Client: The target is a thiamine-binding protein domain-containing protein from Bacteroidia, possibly just one domain: MSVLVNFAMFPTDTGSSLSTPVSKVIELIKNSGVQYQLGPMGTTIETEGMEEALDVINQAHTLLAKNHDRIYTTITIDARKGDVGRMQSKIQSIENNIGKVNT

The starting binder is a nanobody: QVQLVESGGGLVQPGGSLRLSCVASGFTFSKYAMNWFRQAPGKEREFVAGVWSSGGITYYADSVKGRFTVSRDDAKNTVYLQMNSLKPEDTGVYYCKRWDRKNRRYLWGQGTQVTVSS

Here is the predicted structure of the unmutated complex.
């Protein structure tokens, strides 16, 4: 099983300062041991099962909820049977077709 | 009974090498991704390296890229961490970890101490 998740999570009650809460979420993901990639539209993670992916997202939410009354989250999930490593293999498949791309 | 047992830690001088092992039992080892974490005194556990269940696909914390290599031997139910060019900041207790699908939590080994000191 390969579960690929793109998500963005941030508090909506902080006024002007978002860098610290977002940085804490990224640090949590970095230290979770899942493979991840930070992108301009959110963070992508890959796990071997849905439960692990949702646990990472729930931990991120719980971390922010300690100090924030309102949290906005978007989550896109692509789960499929088969081997893991799709984060890298999706890029490689495109590059095999059209040459090197920016990532 | 599911168990993860780390070994291979010890005292080593800066620039030296160690190879850690984590032997797994009580589950179908080849179907699980395995991670290495470490914890320095007074600090939180931090991710070091991971290897997917498919074998051959690995990923690393930036602080260890190029120095550490994670690998697995599914026939021996063992994941390895080859640590080269060791630095004092690599000192800590090293743990292996996997996701426990049954209990929906992470399963951790008991750890092995690595000390890098002159």
């Amino acid at each position: 099983m390969s579960v690929l998740v793109n998500f963005a999570m941030f508090p909506t009650d902080t006024g002007s300062s978002l860098s610290t809460p977002v940085s804490k979420v990224i640090e949590l993901i970095k230290n979770s041991g899942v493979q991840y990639q930070l992108g301009p539209m959110g963070t992508t993670i890959e796990t071997e099962g849905m439960e692990e992916a949702l646990d990472v997202i729930n931990q991120a939410h719980t971390l922010l909820a300690k100090n924030h009354d309102r949290i906005y989250t978007t989550i896109t999930i692509d789960a499929r049977k088969g081997d893991v490593g799709r984060m890298q293999s999706k890029i490689q498949s495109i590059e095999n077709n059209i040459g090197k791309v920016n990532t | 009974q599911v168990q993860l047992v780390e070994s291979g830690g010890g005292l080593v001088q800066p620039g030296g090498s160690l190879r850690l092992s984590c032997v797994a039992s009580g589950f179908t080892f080849s179907k699980y991704a395995m991670n290495w974490f470490r914890q320095a005194p007074g600090k939180e556990r931090e991710f070091v390296a991971g290897v997917w269940s498919s074998g051959g696909i690995t990923y690393y914390a930036d602080s260890v890229k190029g120095r550490f290599t994670v690998s697995r031997d599914d026939a021996k139910n063992t994941v390895y961490l080859q640590m080269n060019s060791l630095k004092p900041e690599d000192t800590g207790v090293y743990y292996c970890k996997r996701w426990d699908r049954k209990n929906r939590r992470y399963l951790w080994g008991q750890g092995t101490q690595v000390t890098v000191s002159s």

Where do they meet?

Consultant: Numbering each chain sequentially, the site spans target N31 to Q35, an acidic stretch including E48, E51, E52 and D55, and a loop around V84. All structures and outcomes here come from computation, not from experiment.

Client: What about binder K102→R, at a CDR3 position with no lasting target contact?

Consultant: Predicted binding is essentially unchanged. Arginine finds no stable partner either, so the starting design remains our template.

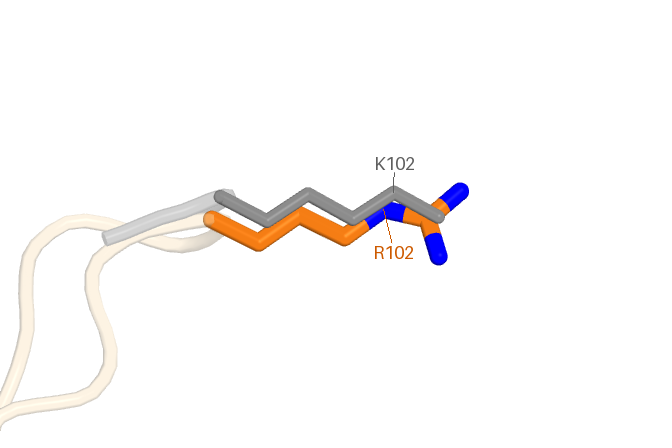
K102→R is shown with the old side chain gray and the new orange; target residues, otherwise blue, are too distant to appear. In every panel, a dashed line is a polar contact in that particular model; a bond that most other predictions lack is treated as absent in the text.

Client: In CDR2, Y59 hydrogen-bonds to the target's G33 backbone and rests against V34 and Q35. How does Y59→D fare?

Consultant: It is predicted to be very harmful, and no reliable pose emerges. Aspartate is probably too short to replace either the ring or its hydrogen bond.

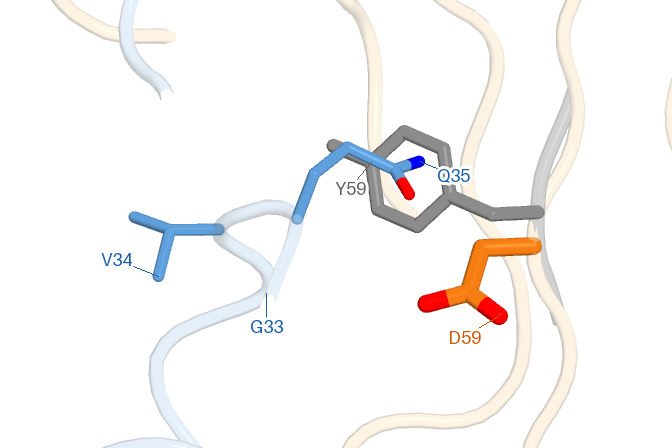
Y59→D is shown beside target G33, V34 and Q35.

Client: And Y32→N/A33→H/W99→R? In CDR1, Y32 grazes target E48, while A33 packs against it and bonds to it through the backbone. In CDR3, W99 lies against target E51, E52 and D55.

Consultant: This variant is about level by the score and is not kept. Binder N32 has no stable contact, H33 hydrogen-bonds to target E48, and R99 meets target G33 and V34 and forms a salt bridge with E52. The pose shifts and binder S53 and K97 lose hydrogen bonds, so gains and losses may cancel.

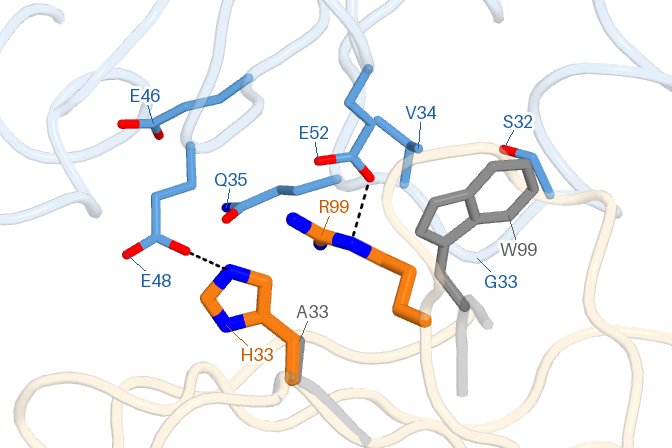
W99→R and A33→H appear near target G33, V34, E48 and E52, with the old binder overlaid on the new pose.

Client: Y106 in CDR3 touches target E52 and hydrogen-bonds to it. What does Y106→W do?

Consultant: It underperforms badly in silico, leaving the binder's placement uncertain. The bulkier indole may be unable to reproduce tyrosine's hydrogen bond.

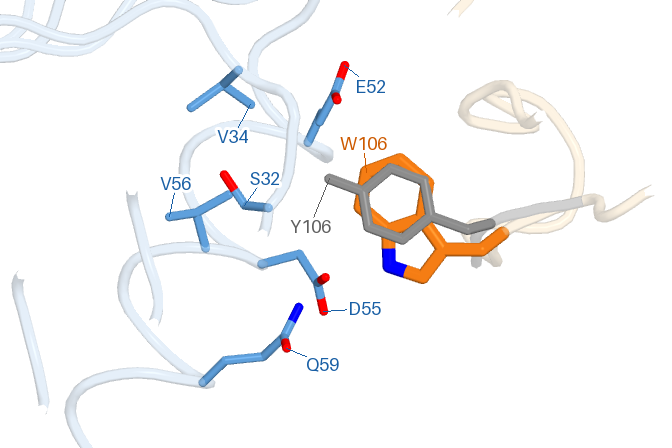
Y106→W is overlaid on the earlier pose, near target S32, E52 and D55.

Client: And Y106→F, at that same contact with target E52?

Consultant: Predicted binding is sharply reduced, again without a dependable pose. Phenylalanine lacks only the hydroxyl, suggesting that this template relies on the bond to E52.

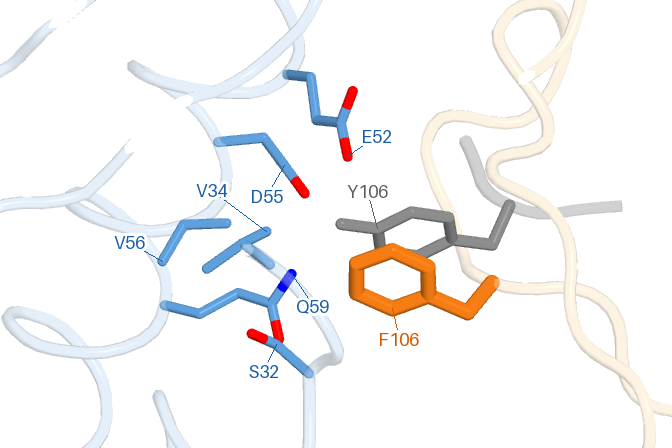
Y106→F is shown near target S32, E52 and D55.

Client: I57 in CDR2 brushes target V84, G85 and Q88. What of I57→M?

Consultant: It is predicted to be harmless, but no help. Methionine settles against target G85, apparently adding little, and the template stays.

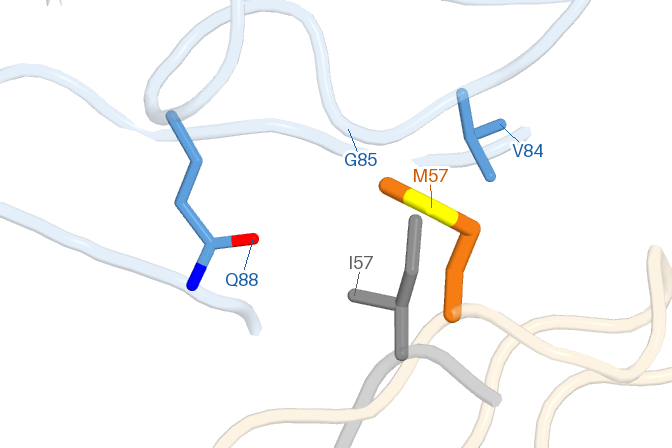
I57→M is shown with target V84, G85 and Q88.

Client: R104 in CDR3 only just reaches target E51. What happens with R104→S?

Consultant: Predicted binding is improved, and this becomes the template. Serine hydrogen-bonds to E51; a short, well-placed donor may be worth more than a long, loosely engaged positive charge.

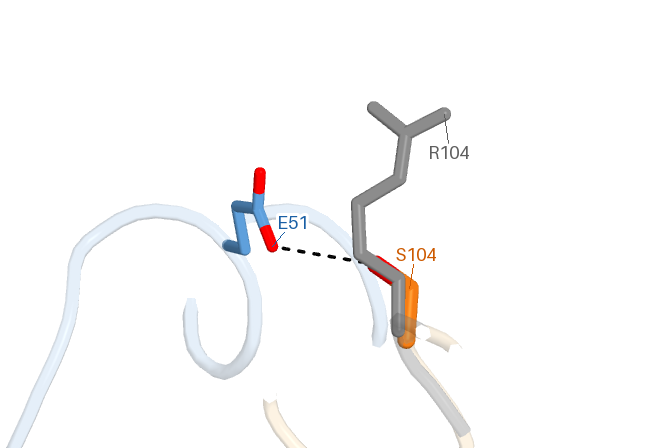
R104→S is shown beside target E51.

Client: How about Y32→L/S53→R/S54→A? Binder Y32 skims target E48, S53 bonds to E48 through backbone and side chain, and S54 lightly touches target D83 and V84.

Consultant: That variant is inferior by the score. Binder L32 contacts target E48 and A54 contacts D83, but R53 merely grazes both. The S53 bonds vanish, as do binder N35's bond to target G33 and binder R101's salt bridge to E48. A poorer hold on E48 is plausible, though no single substitution can be blamed.

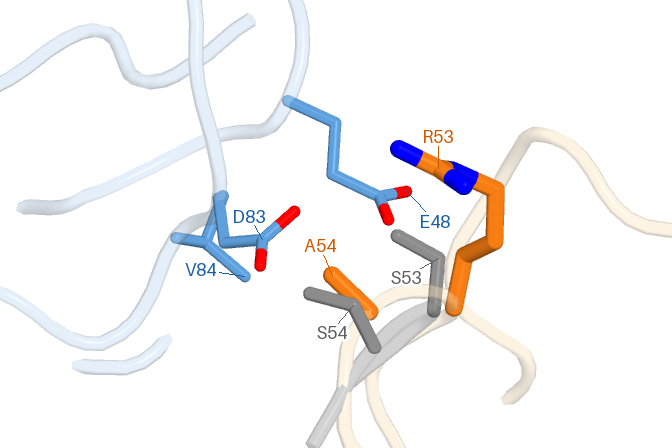
S53→R and S54→A appear with target E48, D83 and V84.

Client: W52 in CDR2 hydrogen-bonds to target Q35 and lies against it, E46, T47, E48 and V84. What does W52→Y give?

Consultant: It outperforms the template in silico and replaces it. Tyrosine keeps the Q35 bond and the packing against E48 and V84. Elsewhere, binder Y106 trades its bond to target E52 for contact with S32, binder R101 loses its bridge to E48, and framework E44 approaches the like-charged target E27. The smaller ring may fit more easily, but the contacts do not clearly explain the gain.

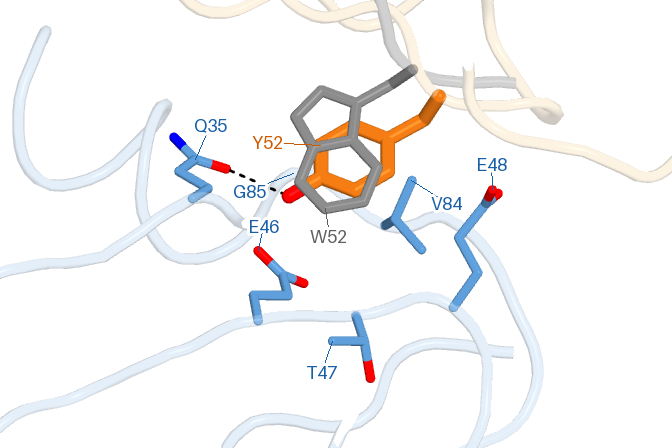
W52→Y is shown among target Q35, E46, E48 and V84.

Client: Binder Y59 still engages target G33, V34 and Q35. What does Y59→D do on this template?

Consultant: It is predicted to diminish binding. Aspartate scarcely reaches target Y36, the pose moves, and binder Y52 loses its Q35 bond and E48 packing, although binder Y106 regains E52. Both templates seem to depend on this tyrosine's reach.

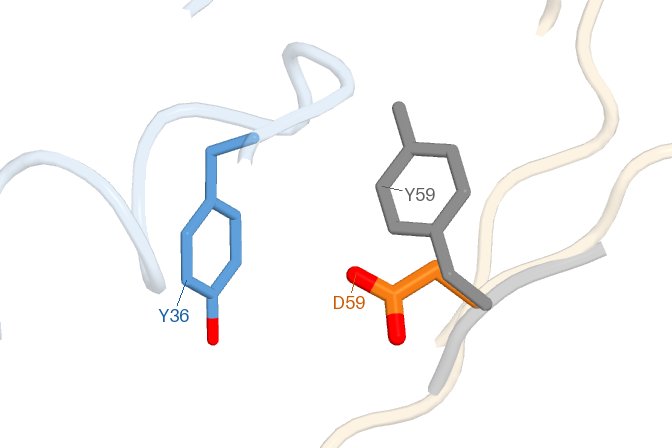
Y59→D appears near target Y36, with the old binder overlaid on the new pose.

Client: And Y106→F, with that tyrosine now resting against target S32?

Consultant: Predicted binding is about unchanged, so the template stands. Phenylalanine has no persistent contact, while target E51 gains a salt bridge from binder R101 and loses contact with W99. The hydroxyl is presumably dispensable because its bond to E52 is already gone: a substitution's cost depends on its background.

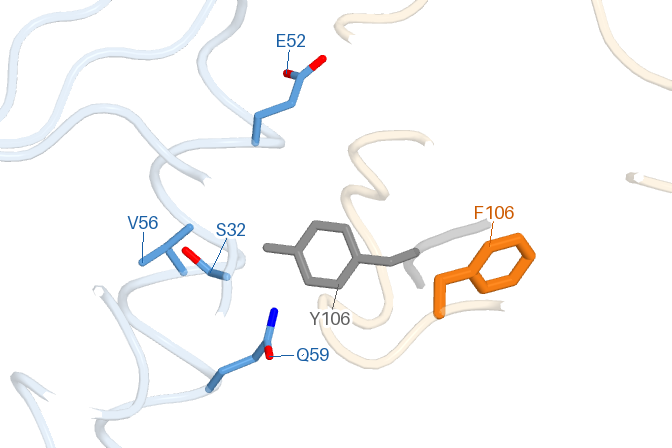
Y106→F is shown with target S32, E52, V56 and Q59.

Client: Binder S104 now sits at the edge of target D55. What about S104→N?

Consultant: The score is much the same, and serine stays. Asparagine touches D55 and hydrogen-bonds to it, which may only repay the cost of shedding water.

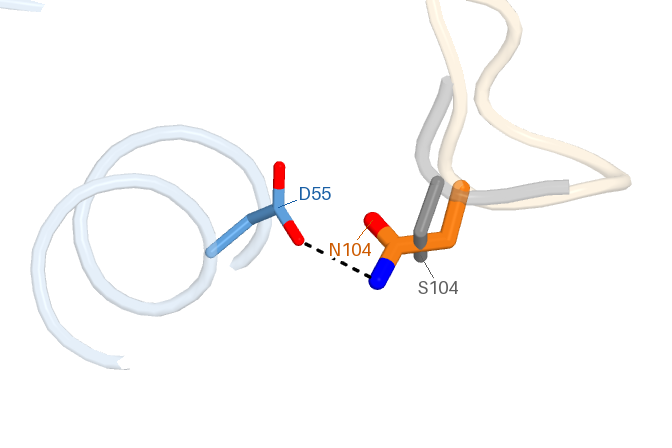
S104→N is shown beside target D55.

Client: K97 in CDR3 hydrogen-bonds to the backbone of target S32. How does K97→S compare?

Consultant: It is far inferior by the score, with no trustworthy pose. Serine probably cannot span the distance, and it also removes a positive charge facing an acidic target.

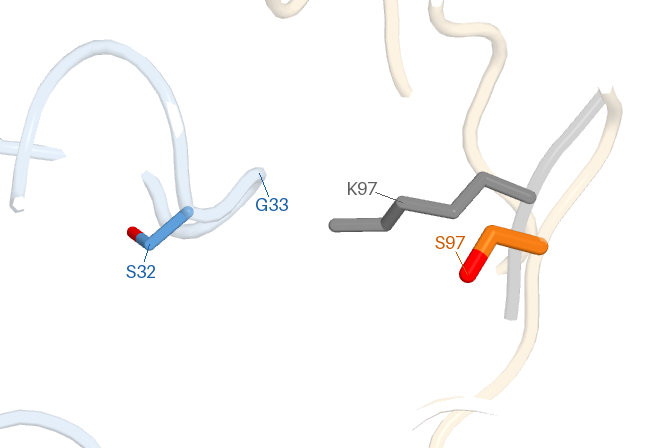
K97→S is shown with target S32 and G33.

Client: N35 in CDR1 sits against target G33 and bonds to its backbone. What about N35→D?

Consultant: This is predicted to diminish binding greatly, and the pose is unresolved. Aspartate is similar in size but lacks the amide donor, so it likely leaves a negative charge facing a backbone carbonyl.

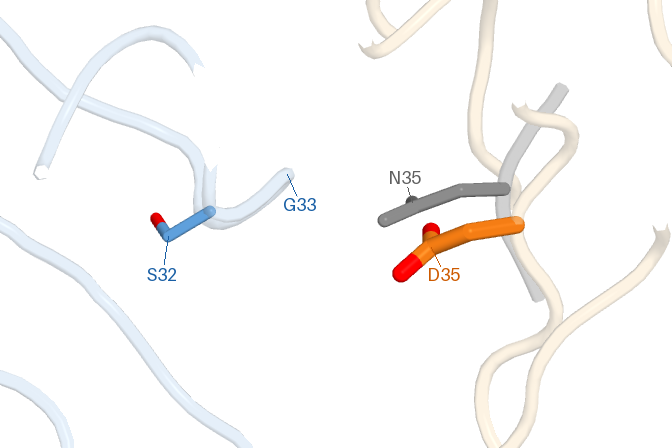
N35→D is shown with target S32 and G33.

Client: What of I57→A/K102→R/Y106→I? Binder I57 brushes target V84 and G85, K102 has no regular partner, and Y106 leans on target S32.

Consultant: Together they are predicted to boost binding, and all three enter the template. A57 packs against target V84, while R102 and I106 make no lasting contact. Binder W99 leaves target E51 to binder R101, bonding instead to the S32 backbone and touching G33. That rearrangement may explain the gain, but no one substitution can take the credit.

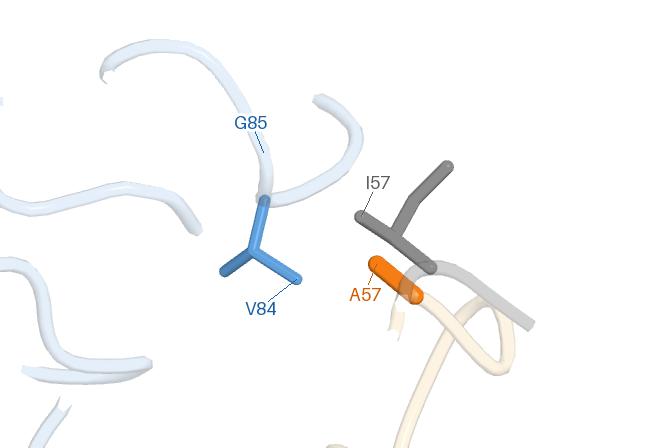
I57→A is shown beside target V84 and G85.

Client: R101 in CDR3 lies against target E51, E52 and D55, forms salt bridges with E51 and D55, and bonds through its backbone to Q59. What does R101→S do?

Consultant: It is superior by the score and is carried forward. Serine retains the E52 and D55 packing and the Q59 bond, and hydrogen-bonds to D55. Binder R102 now bridges to D55, while Y52 and W99 gain packing against target Q35 and V34, respectively. The smaller residue probably makes room for its neighbour to supply the charge.

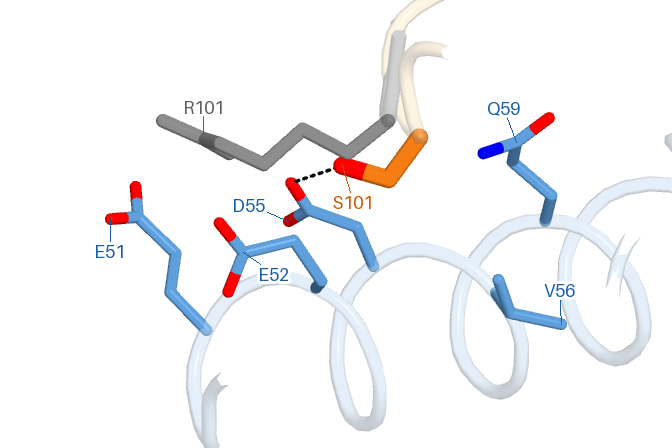
R101→S is shown among target E51, E52, D55 and Q59.

Client: Which design is best overall?

Consultant: The one carrying W52→Y/I57→A/R101→S/K102→R/R104→S/Y106→I, which far outperforms the start in silico and has a confidently predicted interface: QVQLVESGGGLVQPGGSLRLSCVASGFTFSKYAMNWFRQAPGKEREFVAGVYSSGGATYYADSVKGRFTVSRDDAKNTVYLQMNSLKPEDTGVYYCKRWDSRNSRILWGQGTQVTVSS

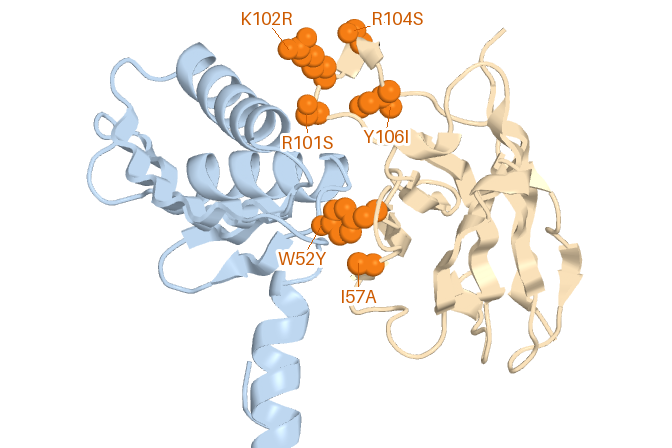
The final complex shows the target in pale blue and the binder in pale orange, with side chains that differ from the start as orange spheres.

Client: What does this target want from a binder?

Consultant: The predictions favor hydrogen-bond donors that reach the backbone of target S32 and G33: binder N35, Y59 and K97, joined by W99, with framework F37 and F47 packing alongside. In CDR2, they favor tyrosine at 52 against target Q35, E48 and V84, and the best design has serines at 53 and 54 bonding to E48. Near the acidic helix, they favor small polar residues at binder 101 and 104, with R102 pairing with target E51 and D55.

They argue against aspartate at binder 35 or 59, shortening K97, and probably disturbing the serines at target E48. Binder 106 appears to need tyrosine only while it bonds to target E52. Despite the acidic surface, arginine is not automatically predicted to be helpful; its placement seems to matter more than total charge.